# Shaping a minibinder for a methionine sulfoxide reductase

The target is a eukaryotic peptide-methionine (S)-S-oxide reductase: MGNELSEPTEPLNKIYPDDPIDPDTQRAAFANGCFWGTQKFFEKQFADGLKKSYVGYMGGTHESPTYNKVCNGDTGHAEVLYLEYYPSKVKYEDLCEYFWRMHDPTTLNRQGNDIGTQYRSALFYYNEDQLKIAGKVKDRIQRKINKPIVTTFEKASAFFIGEDYHQKYLENNYGGYCNHRLHW

The starting minibinder has 94 residues: GALRLVREAVARLTPLERRLDAARSEADKDAVLAEIRREANAAFDRAEADPAIGRSLLGLMHDYHSGSGDPDGAFRRLLAGLRRKVRELEREQQ

Folding the sequences together gives this model.
Amino acid sequence: MGNELSEPTEPLNKIYPDDPIDPDTQRAAFANGCFWGTQKFFEKQFADGLKKSYVGYMGGTHESPTYNKVCNGDTGHAEVLYLEYYPSKVKYEDLCEYFWRMHDPTTLNRQGNDIGTQYRSALFYYNEDQLKIAGKVKDRIQRKINKPIVTTFEKASAFFIGEDYHQKYLENNYGGYCNHRLHW
Amino acid sequence: GALRLVREAVARLTPLERRLDAARSEADKDAVLAEIRREANAAFDRAEADPAIGRSLLGLMHDYHSGSGDPDGAFRRLLAGLRRKVRELEREQQ
Repeated sequence: MGNELSEPTEPLNKIYPDDPIDPDTQRAAFANGCFWGTQKFFEKQFADGLKKSYVGYMGGTHESPTYNKVCNGDTGHAEVLYLEYYPSKVKYEDLCEYFWRMHDPTTLNRQGNDIGTQYRSALFYYNEDQLKIAGKVKDRIQRKINKPIVTTFEKASAFFIGEDYHQKYLENNYGGYCNHRLHW
Repeated sequence: GALRLVREAVARLTPLERRLDAARSEADKDAVLAEIRREANAAFDRAEADPAIGRSLLGLMHDYHSGSGDPDGAFRRLLAGLRRKVRELEREQQ
């Protein structure tokens, strides 16, 4: 019988900041609206620079979030793209710049017609270097945008992997809904 | 299965459509919309318990929740979509 911690049969769908990770990779996590679009854009832009790309939930207090529960807006979770990327191929700074480039970061708790705290613009940092880099990129982007950037910087916590049918949704469902676009 | 679940959702939501149409004040309308939200959430929770059903209703779930700025319109689209899903599932059984 398999260990309860084995990947394919493990009932836990969580990734903690302290979990073991491929030493060639680092974690990043971004929220900028419907995570279907976030995943599509990041996978297209960074391709083989990403080892893992999962959509799911982070930032709230609910310990067993599902899509419907998060979408009701009372869990505190955002819709999040979780990444494990190769720093030898992709700089964290480039991830941050693209994060802001691909959405409207000036609308509090909404992205286009997607309204709710689960659609907030948020950057989840895993360490102080990420926070510092993200702050510098935000300041640079703010000079390009006439409205205040409302992105929250949140300390990364448990990432709850979203239901399997959310993964790569727009790739698997041509013509699906997406509010994201490149703003410059 | 999927057909039974979606038929039950339509059956529960259809009377609420009539009550929404009959509502005379914003307060009455908001109360009906809150009941609609509870019924929709119950249906979505049941759908998520079965991955095939959850996958099949995913677009409707997303559209309903993302339309929270227009809950009347979001509901109308949801009910129409669920009715279409019933017809699709009935054809698949035939």

The binder's second helix faces a polar patch formed by target T66, N68 and N72. Its third helix lies across an aromatic surface that includes target W36, Y67, Y165 and Y169. All structures and binding outcomes here are computed predictions, not measurements.

## 1. D45N, G54Y and S66Q

Binder D45 hydrogen-bonds to target N68, G54 grazes target Y165, and S66 brushes target N113, D114 and Y119. Do these replacements sacrifice predicted binding strength?

Yes, severely. The mutant has no reliable modelled placement, so contacts cannot explain the loss.

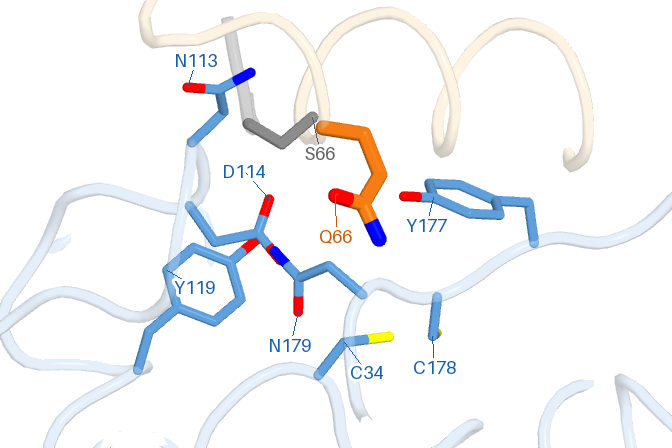
S66Q near target N113, D114 and Y119, with the old side chain gray, the new one orange and target residues blue. In every panel, a dashed line is a polar contact in that particular model; the text counts only contacts that most of the models share.

## 2. N41E, D50S and G54R

Binder N41 hydrogen-bonds to target N68 and N72, D50 makes no lasting contact, and G54 skims target Y165. If all three were replaced, would predicted binding suffer?

Yes, badly, and no convincing complex forms. Both mutants so far put bulk at position 54, which may crowd target Y165, but neither isolates it.

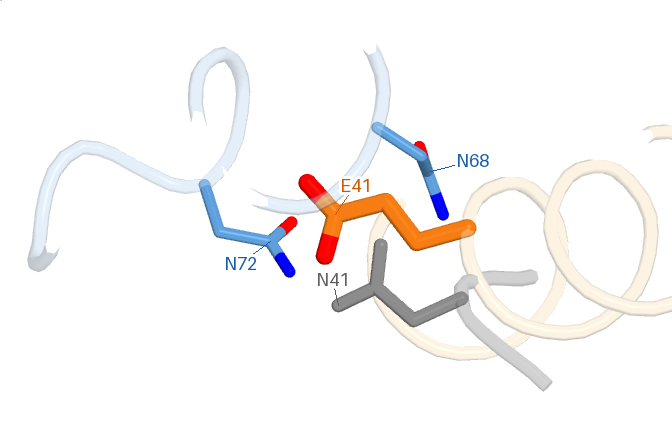
N41E beside target N68 and N72.

## 3. A11P, M61Q and S68R

Binder A11 lies outside the interface, M61 grazes target Y67, and loop residue S68 hydrogen-bonds to the backbone of target I115. Do these replacements reduce the modelled hold?

No, it becomes firmer, making this the best design so far. Q61 rests against target Y67 and hydrogen-bonds to target N68, while R68 bonds to the backbone of target C71 and touches target N72. P11 stays uninvolved. The new polar contacts may help, though the credit cannot be divided.

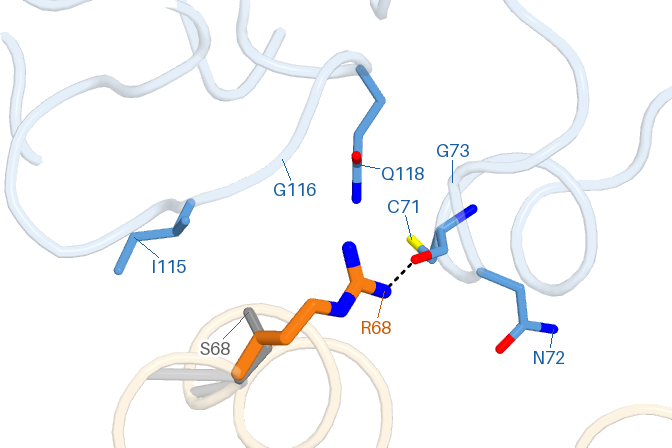
S68R near target C71, N72 and I115.

## 4. R68Q

Binder R68 reaches target C71 and N72. What does a shorter, neutral glutamine do to the complex's predicted strength?

Nothing notable, and R68 stays. Q68 has no steady partner, suggesting that the arginine's contacts are dispensable.

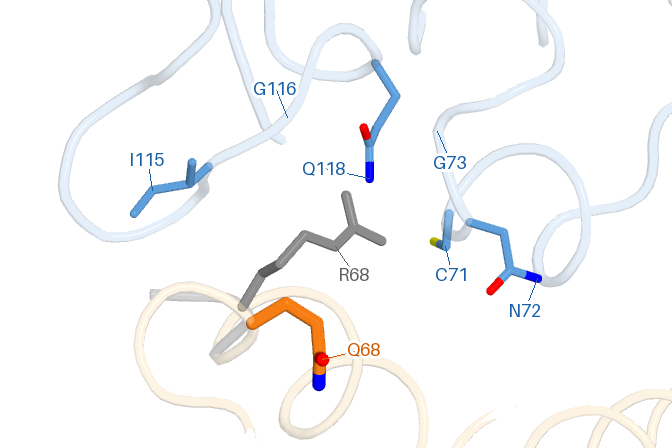
R68Q near target C71 and N72.

## 5. Q61E

Binder Q61 meets target Y67 and N68. Does making it acidic sacrifice predicted strength?

No, strength is about preserved, and Q61 stays. E61 still touches target Y67, but binder positions 61 and 41 lose their bonds to target N68, and S66 leaves target D114. Apparently these contacts can be spared.

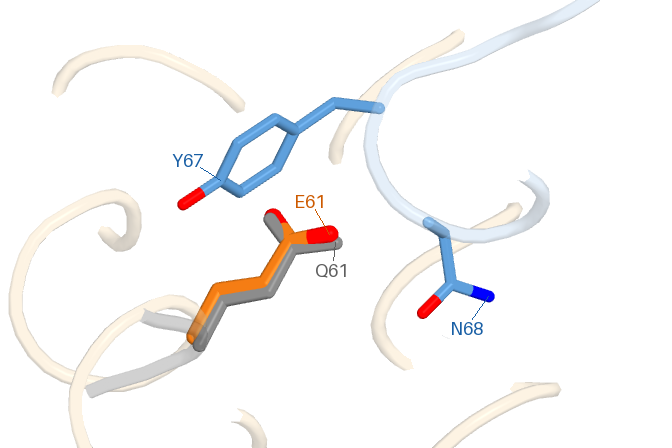
Q61E beside target Y67 and N68.

## 6. E48P, R55M and L58A

Binder E48 hydrogen-bonds to target T66 and N68, R55 leans on target Y165, and L58 nestles among target W36, Y67, Y165, H166 and Y169. Would predicted binding suffer with these replacements?

Yes, greatly. M55 gains contacts and H62 bonds to target D114, but P48 disengages, A58 covers less surface, and binder R37 and N41 lose hydrogen bonds. Proline may distort the second helix, and alanine may be too small.

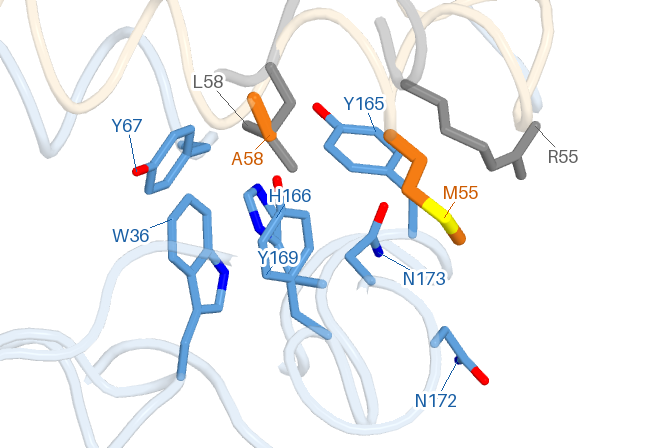
L58A and R55M among target W36, Y165 and Y169.

## 7. L58M

Binder L58 spans the target's aromatic surface. Does methionine reduce the expected hold?

No, it is essentially unaffected, and L58 stays. M58 keeps only target Y165 and Y169, so a sizeable hydrophobic side chain against those rings may suffice.

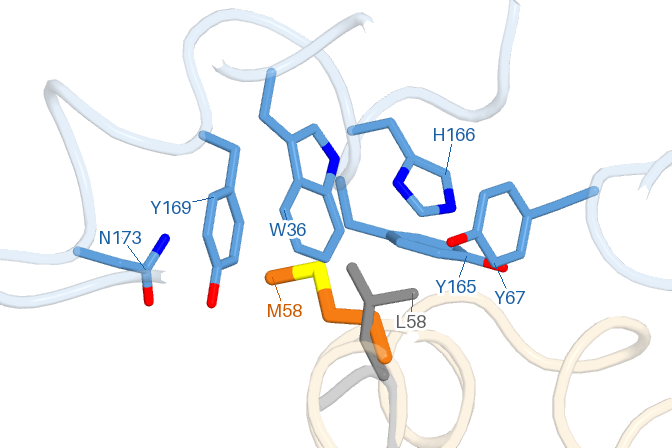
L58M among target W36, Y165 and Y169.

## 8. N41D, H62N and S66A

Binder N41 bonds to target N68 and N72, H62 lies against target W36 and Y177, and S66 touches target D114. What do these replacements do to the modelled complex?

They weaken it. D41 only brushes its partners, N62 bonds to target Y67 instead, and A66 loses contact. Losing the amide's bonds or the histidine's ring packing could be responsible.

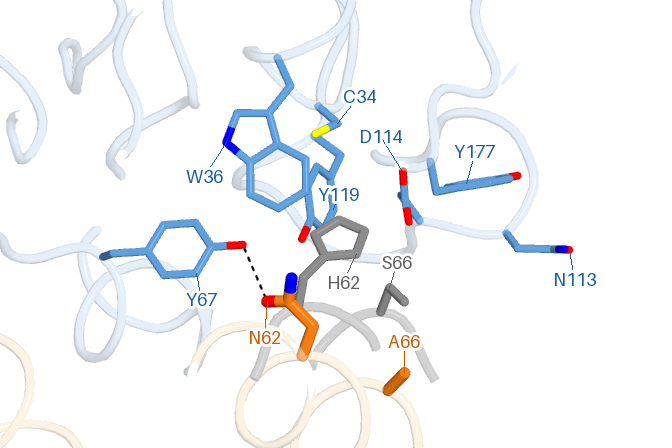
H62N and S66A near target W36, Y67, D114 and Y177.

## 9. P51L

Binder P51, in the loop between the interface helices, rests on target Y165. Does leucine sacrifice predicted strength?

Yes, a great deal. L51 still touches target Y165, so the contacts offer no explanation. Proline's rigidity may help position the helices.

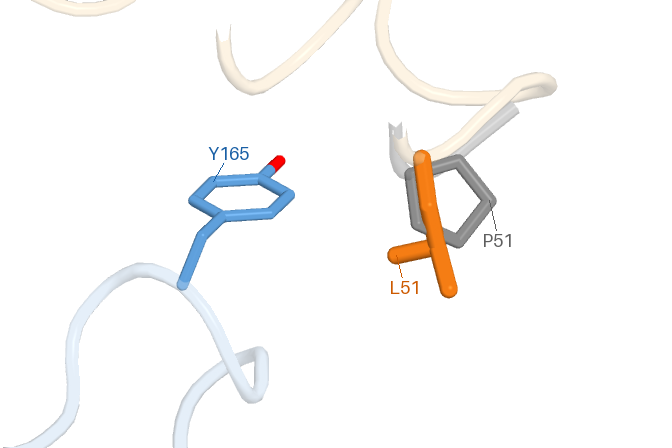
P51L beside target Y165.

## 10. D45N, R55Y and L58Q

Binder D45 bonds to target N68, while R55 and L58 lie on the aromatic surface. If these were replaced, would computed binding suffer?

Yes, heavily, leaving no trustworthy bound arrangement. Polar glutamine probably suits the rings poorly, although D45N, shared with the first mutant, is also suspect.

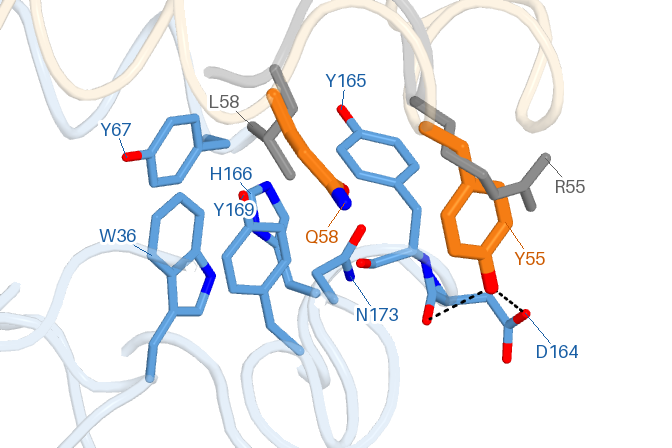
L58Q and R55Y near target W36, Y165 and Y169.

## 11. R68Y

Binder R68 contacts target C71 and N72. Does tyrosine loosen the predicted hold?

No, it is much the same, and R68 stays. Y68 keeps the bond to the backbone of target C71. As with glutamine, positive charge seems unnecessary here.

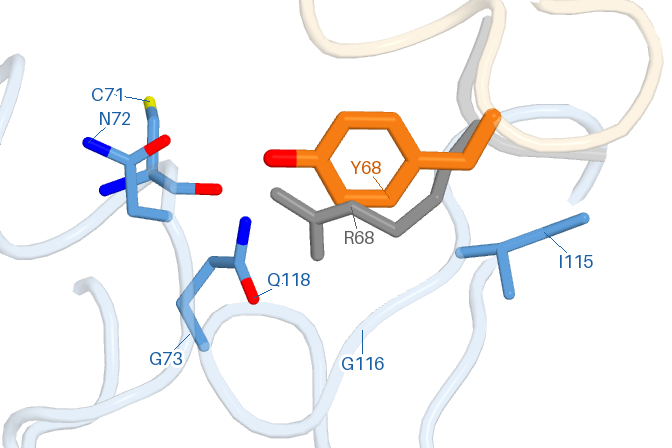
R68Y near target C71 and N72.

## 12. Q61I, H62L and R68L

Binder Q61 and R68 supply hydrogen bonds, and H62 meets target W36 and Y177. What does making all three hydrophobic do to predicted strength?

It lowers it. I61 keeps only target Y67, L62 keeps only target W36, and L68 and S66 lose contact. Since positions 61 and 68 tolerate other replacements, H62L is the likeliest cause, though untested alone.

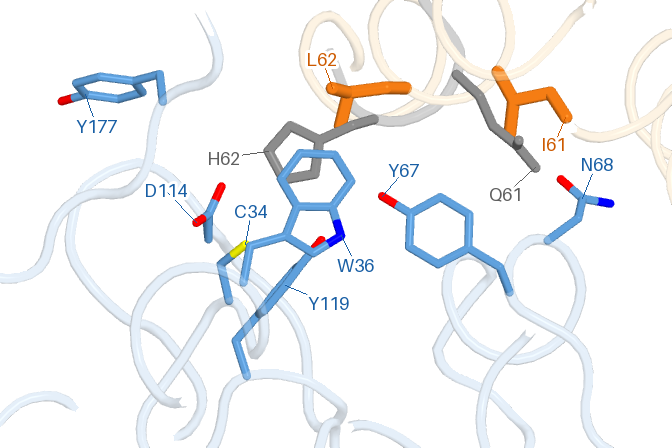
H62L and Q61I near target W36, Y67, N68 and Y177.

## 13. G54A

Binder G54, early in the third helix, scarcely reaches target Y165. Does adding a methyl group sacrifice predicted strength?

No, strength improves, and A54 joins the best design so far. It sits against target Y165, probably filling a small gap, and alanine may also steady the helix.

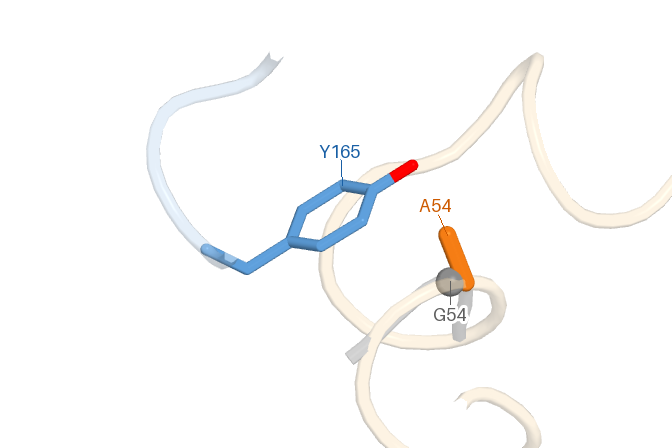
G54A beside target Y165.

## 14. F44M

Binder F44, on the second helix, presses against target N68. If it became methionine, would predicted binding suffer?

Yes, sharply. M44 keeps that contact, while binder N41 and R68 lose bonds to target N68 and N72, respectively. Similar losses are tolerated elsewhere, so the rigid ring itself may matter.

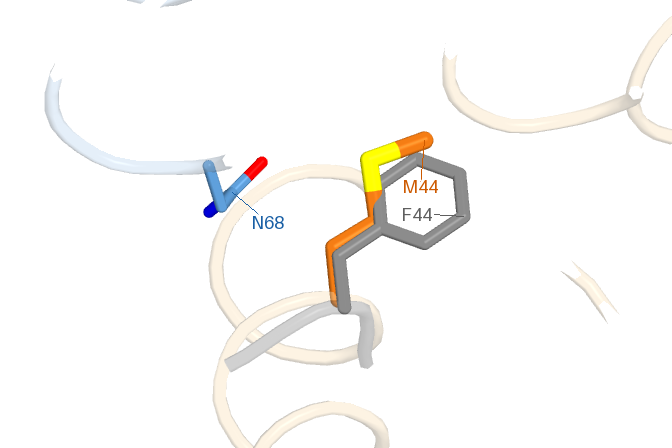
F44M beside target N68.

## 15. F44Q, L58V and H62M

Binder F44 covers target N68, while L58 and H62 both meet target W36 and nearby rings. Do these replacements reduce the modelled hold?

Yes, drastically, and no dependable docking emerges. Losing the F44 ring might be enough, but valine is also shorter than leucine and less suited to a helix.

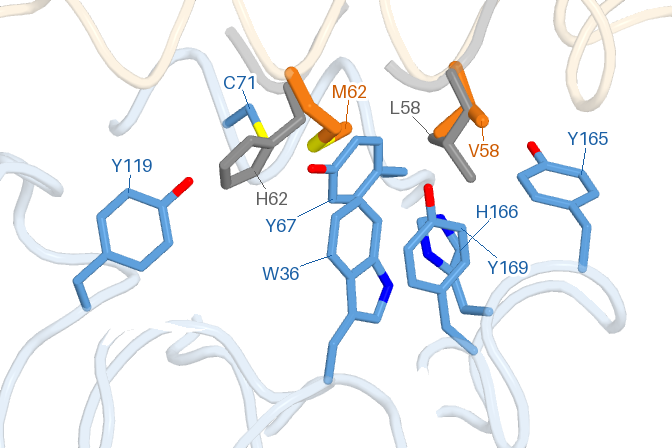
H62M and L58V, laid onto the earlier design's pose, near target W36, Y67 and Y165.

## 16. R37Q

Binder R37, on the second helix, lightly touches target N72. What does glutamine do to the predicted complex?

It weakens it. Q37 makes the same faint contact, leaving the result unexplained, though arginine's reach or charge may contribute.

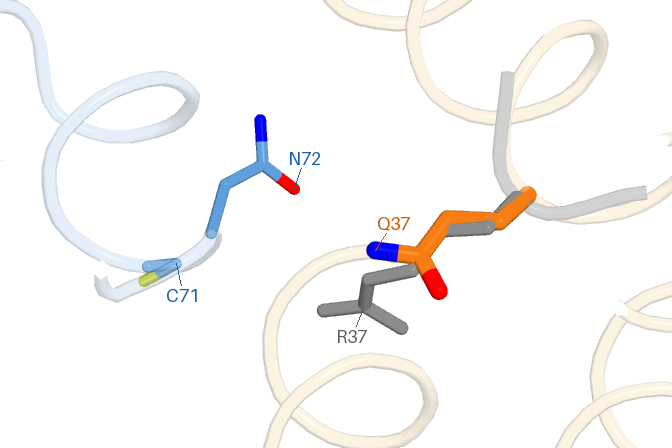
R37Q near target C71 and N72.

## 17. E26R, R55P and S66A

Binder E26 has no steady partner, R55 rests on target Y165, and S66 touches target D114. Do these replacements sacrifice predicted strength?

No, strength improves, and all three are kept. R26 remains outside the interface and P55 retains target Y165. A66 meets target D114 and Y119, and its backbone bonds to that of target I115. Binder H62 gains contact with target C34 and a hydrogen bond to target Y119. Proline often suits a helix's first turn, so the helix may seat better, but no replacement is isolated, and S66A also appears in the poorer eighth mutant.

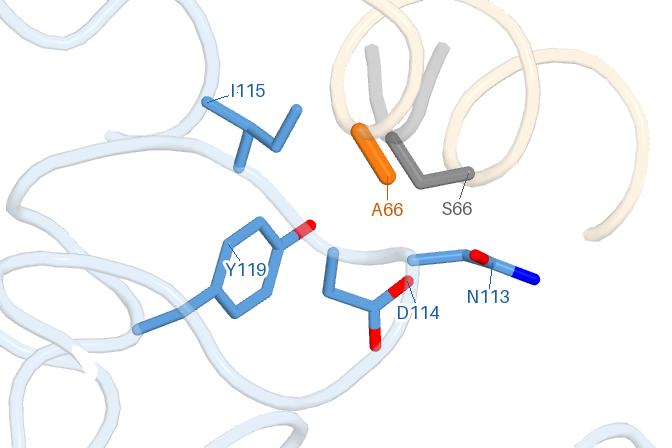
S66A near target D114, I115 and Y119.

## What this target wants

The best design overall carries A11P, E26R, G54A, R55P, M61Q, S66A and S68R, and is predicted to bind far better than the start: GALRLVREAVPRLTPLERRLDAARSRADKDAVLAEIRREANAAFDRAEADPAIAPSLLGLQHDYHAGRGDPDGAFRRLLAGLRRKVRELEREQQ

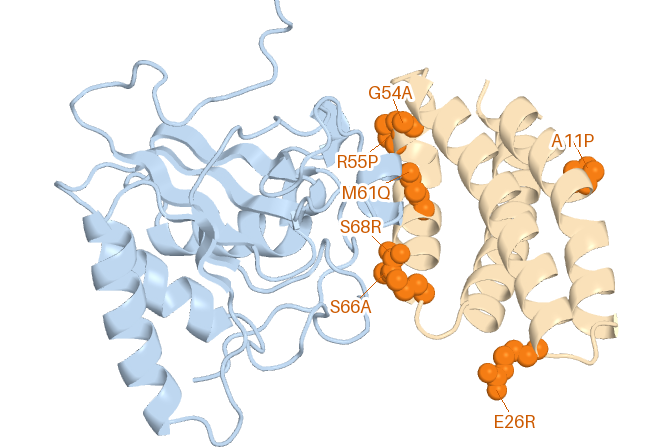
The final complex, with the target pale blue, the binder pale orange and side chains that differ from the start as orange spheres.

On the target's aromatic surface, the predictions favor leucine or methionine at binder position 58, alanine over glycine at 54, and proline in the loop at 51. They also appear to favor histidine at 62, although it only ever changes alongside other residues.

At the polar patch, they favor binder F44 against target N68 and binder R37 near target N72. Binder N41, D45 and E48 supply the surrounding hydrogen bonds, with support only from combined replacements. Binder positions 61 and 68 are more forgiving.

The predictions argue against removing the F44 ring, P51 or R37. Less certainly, they discourage bulk at 54, a small or polar residue at 58, and proline at 48.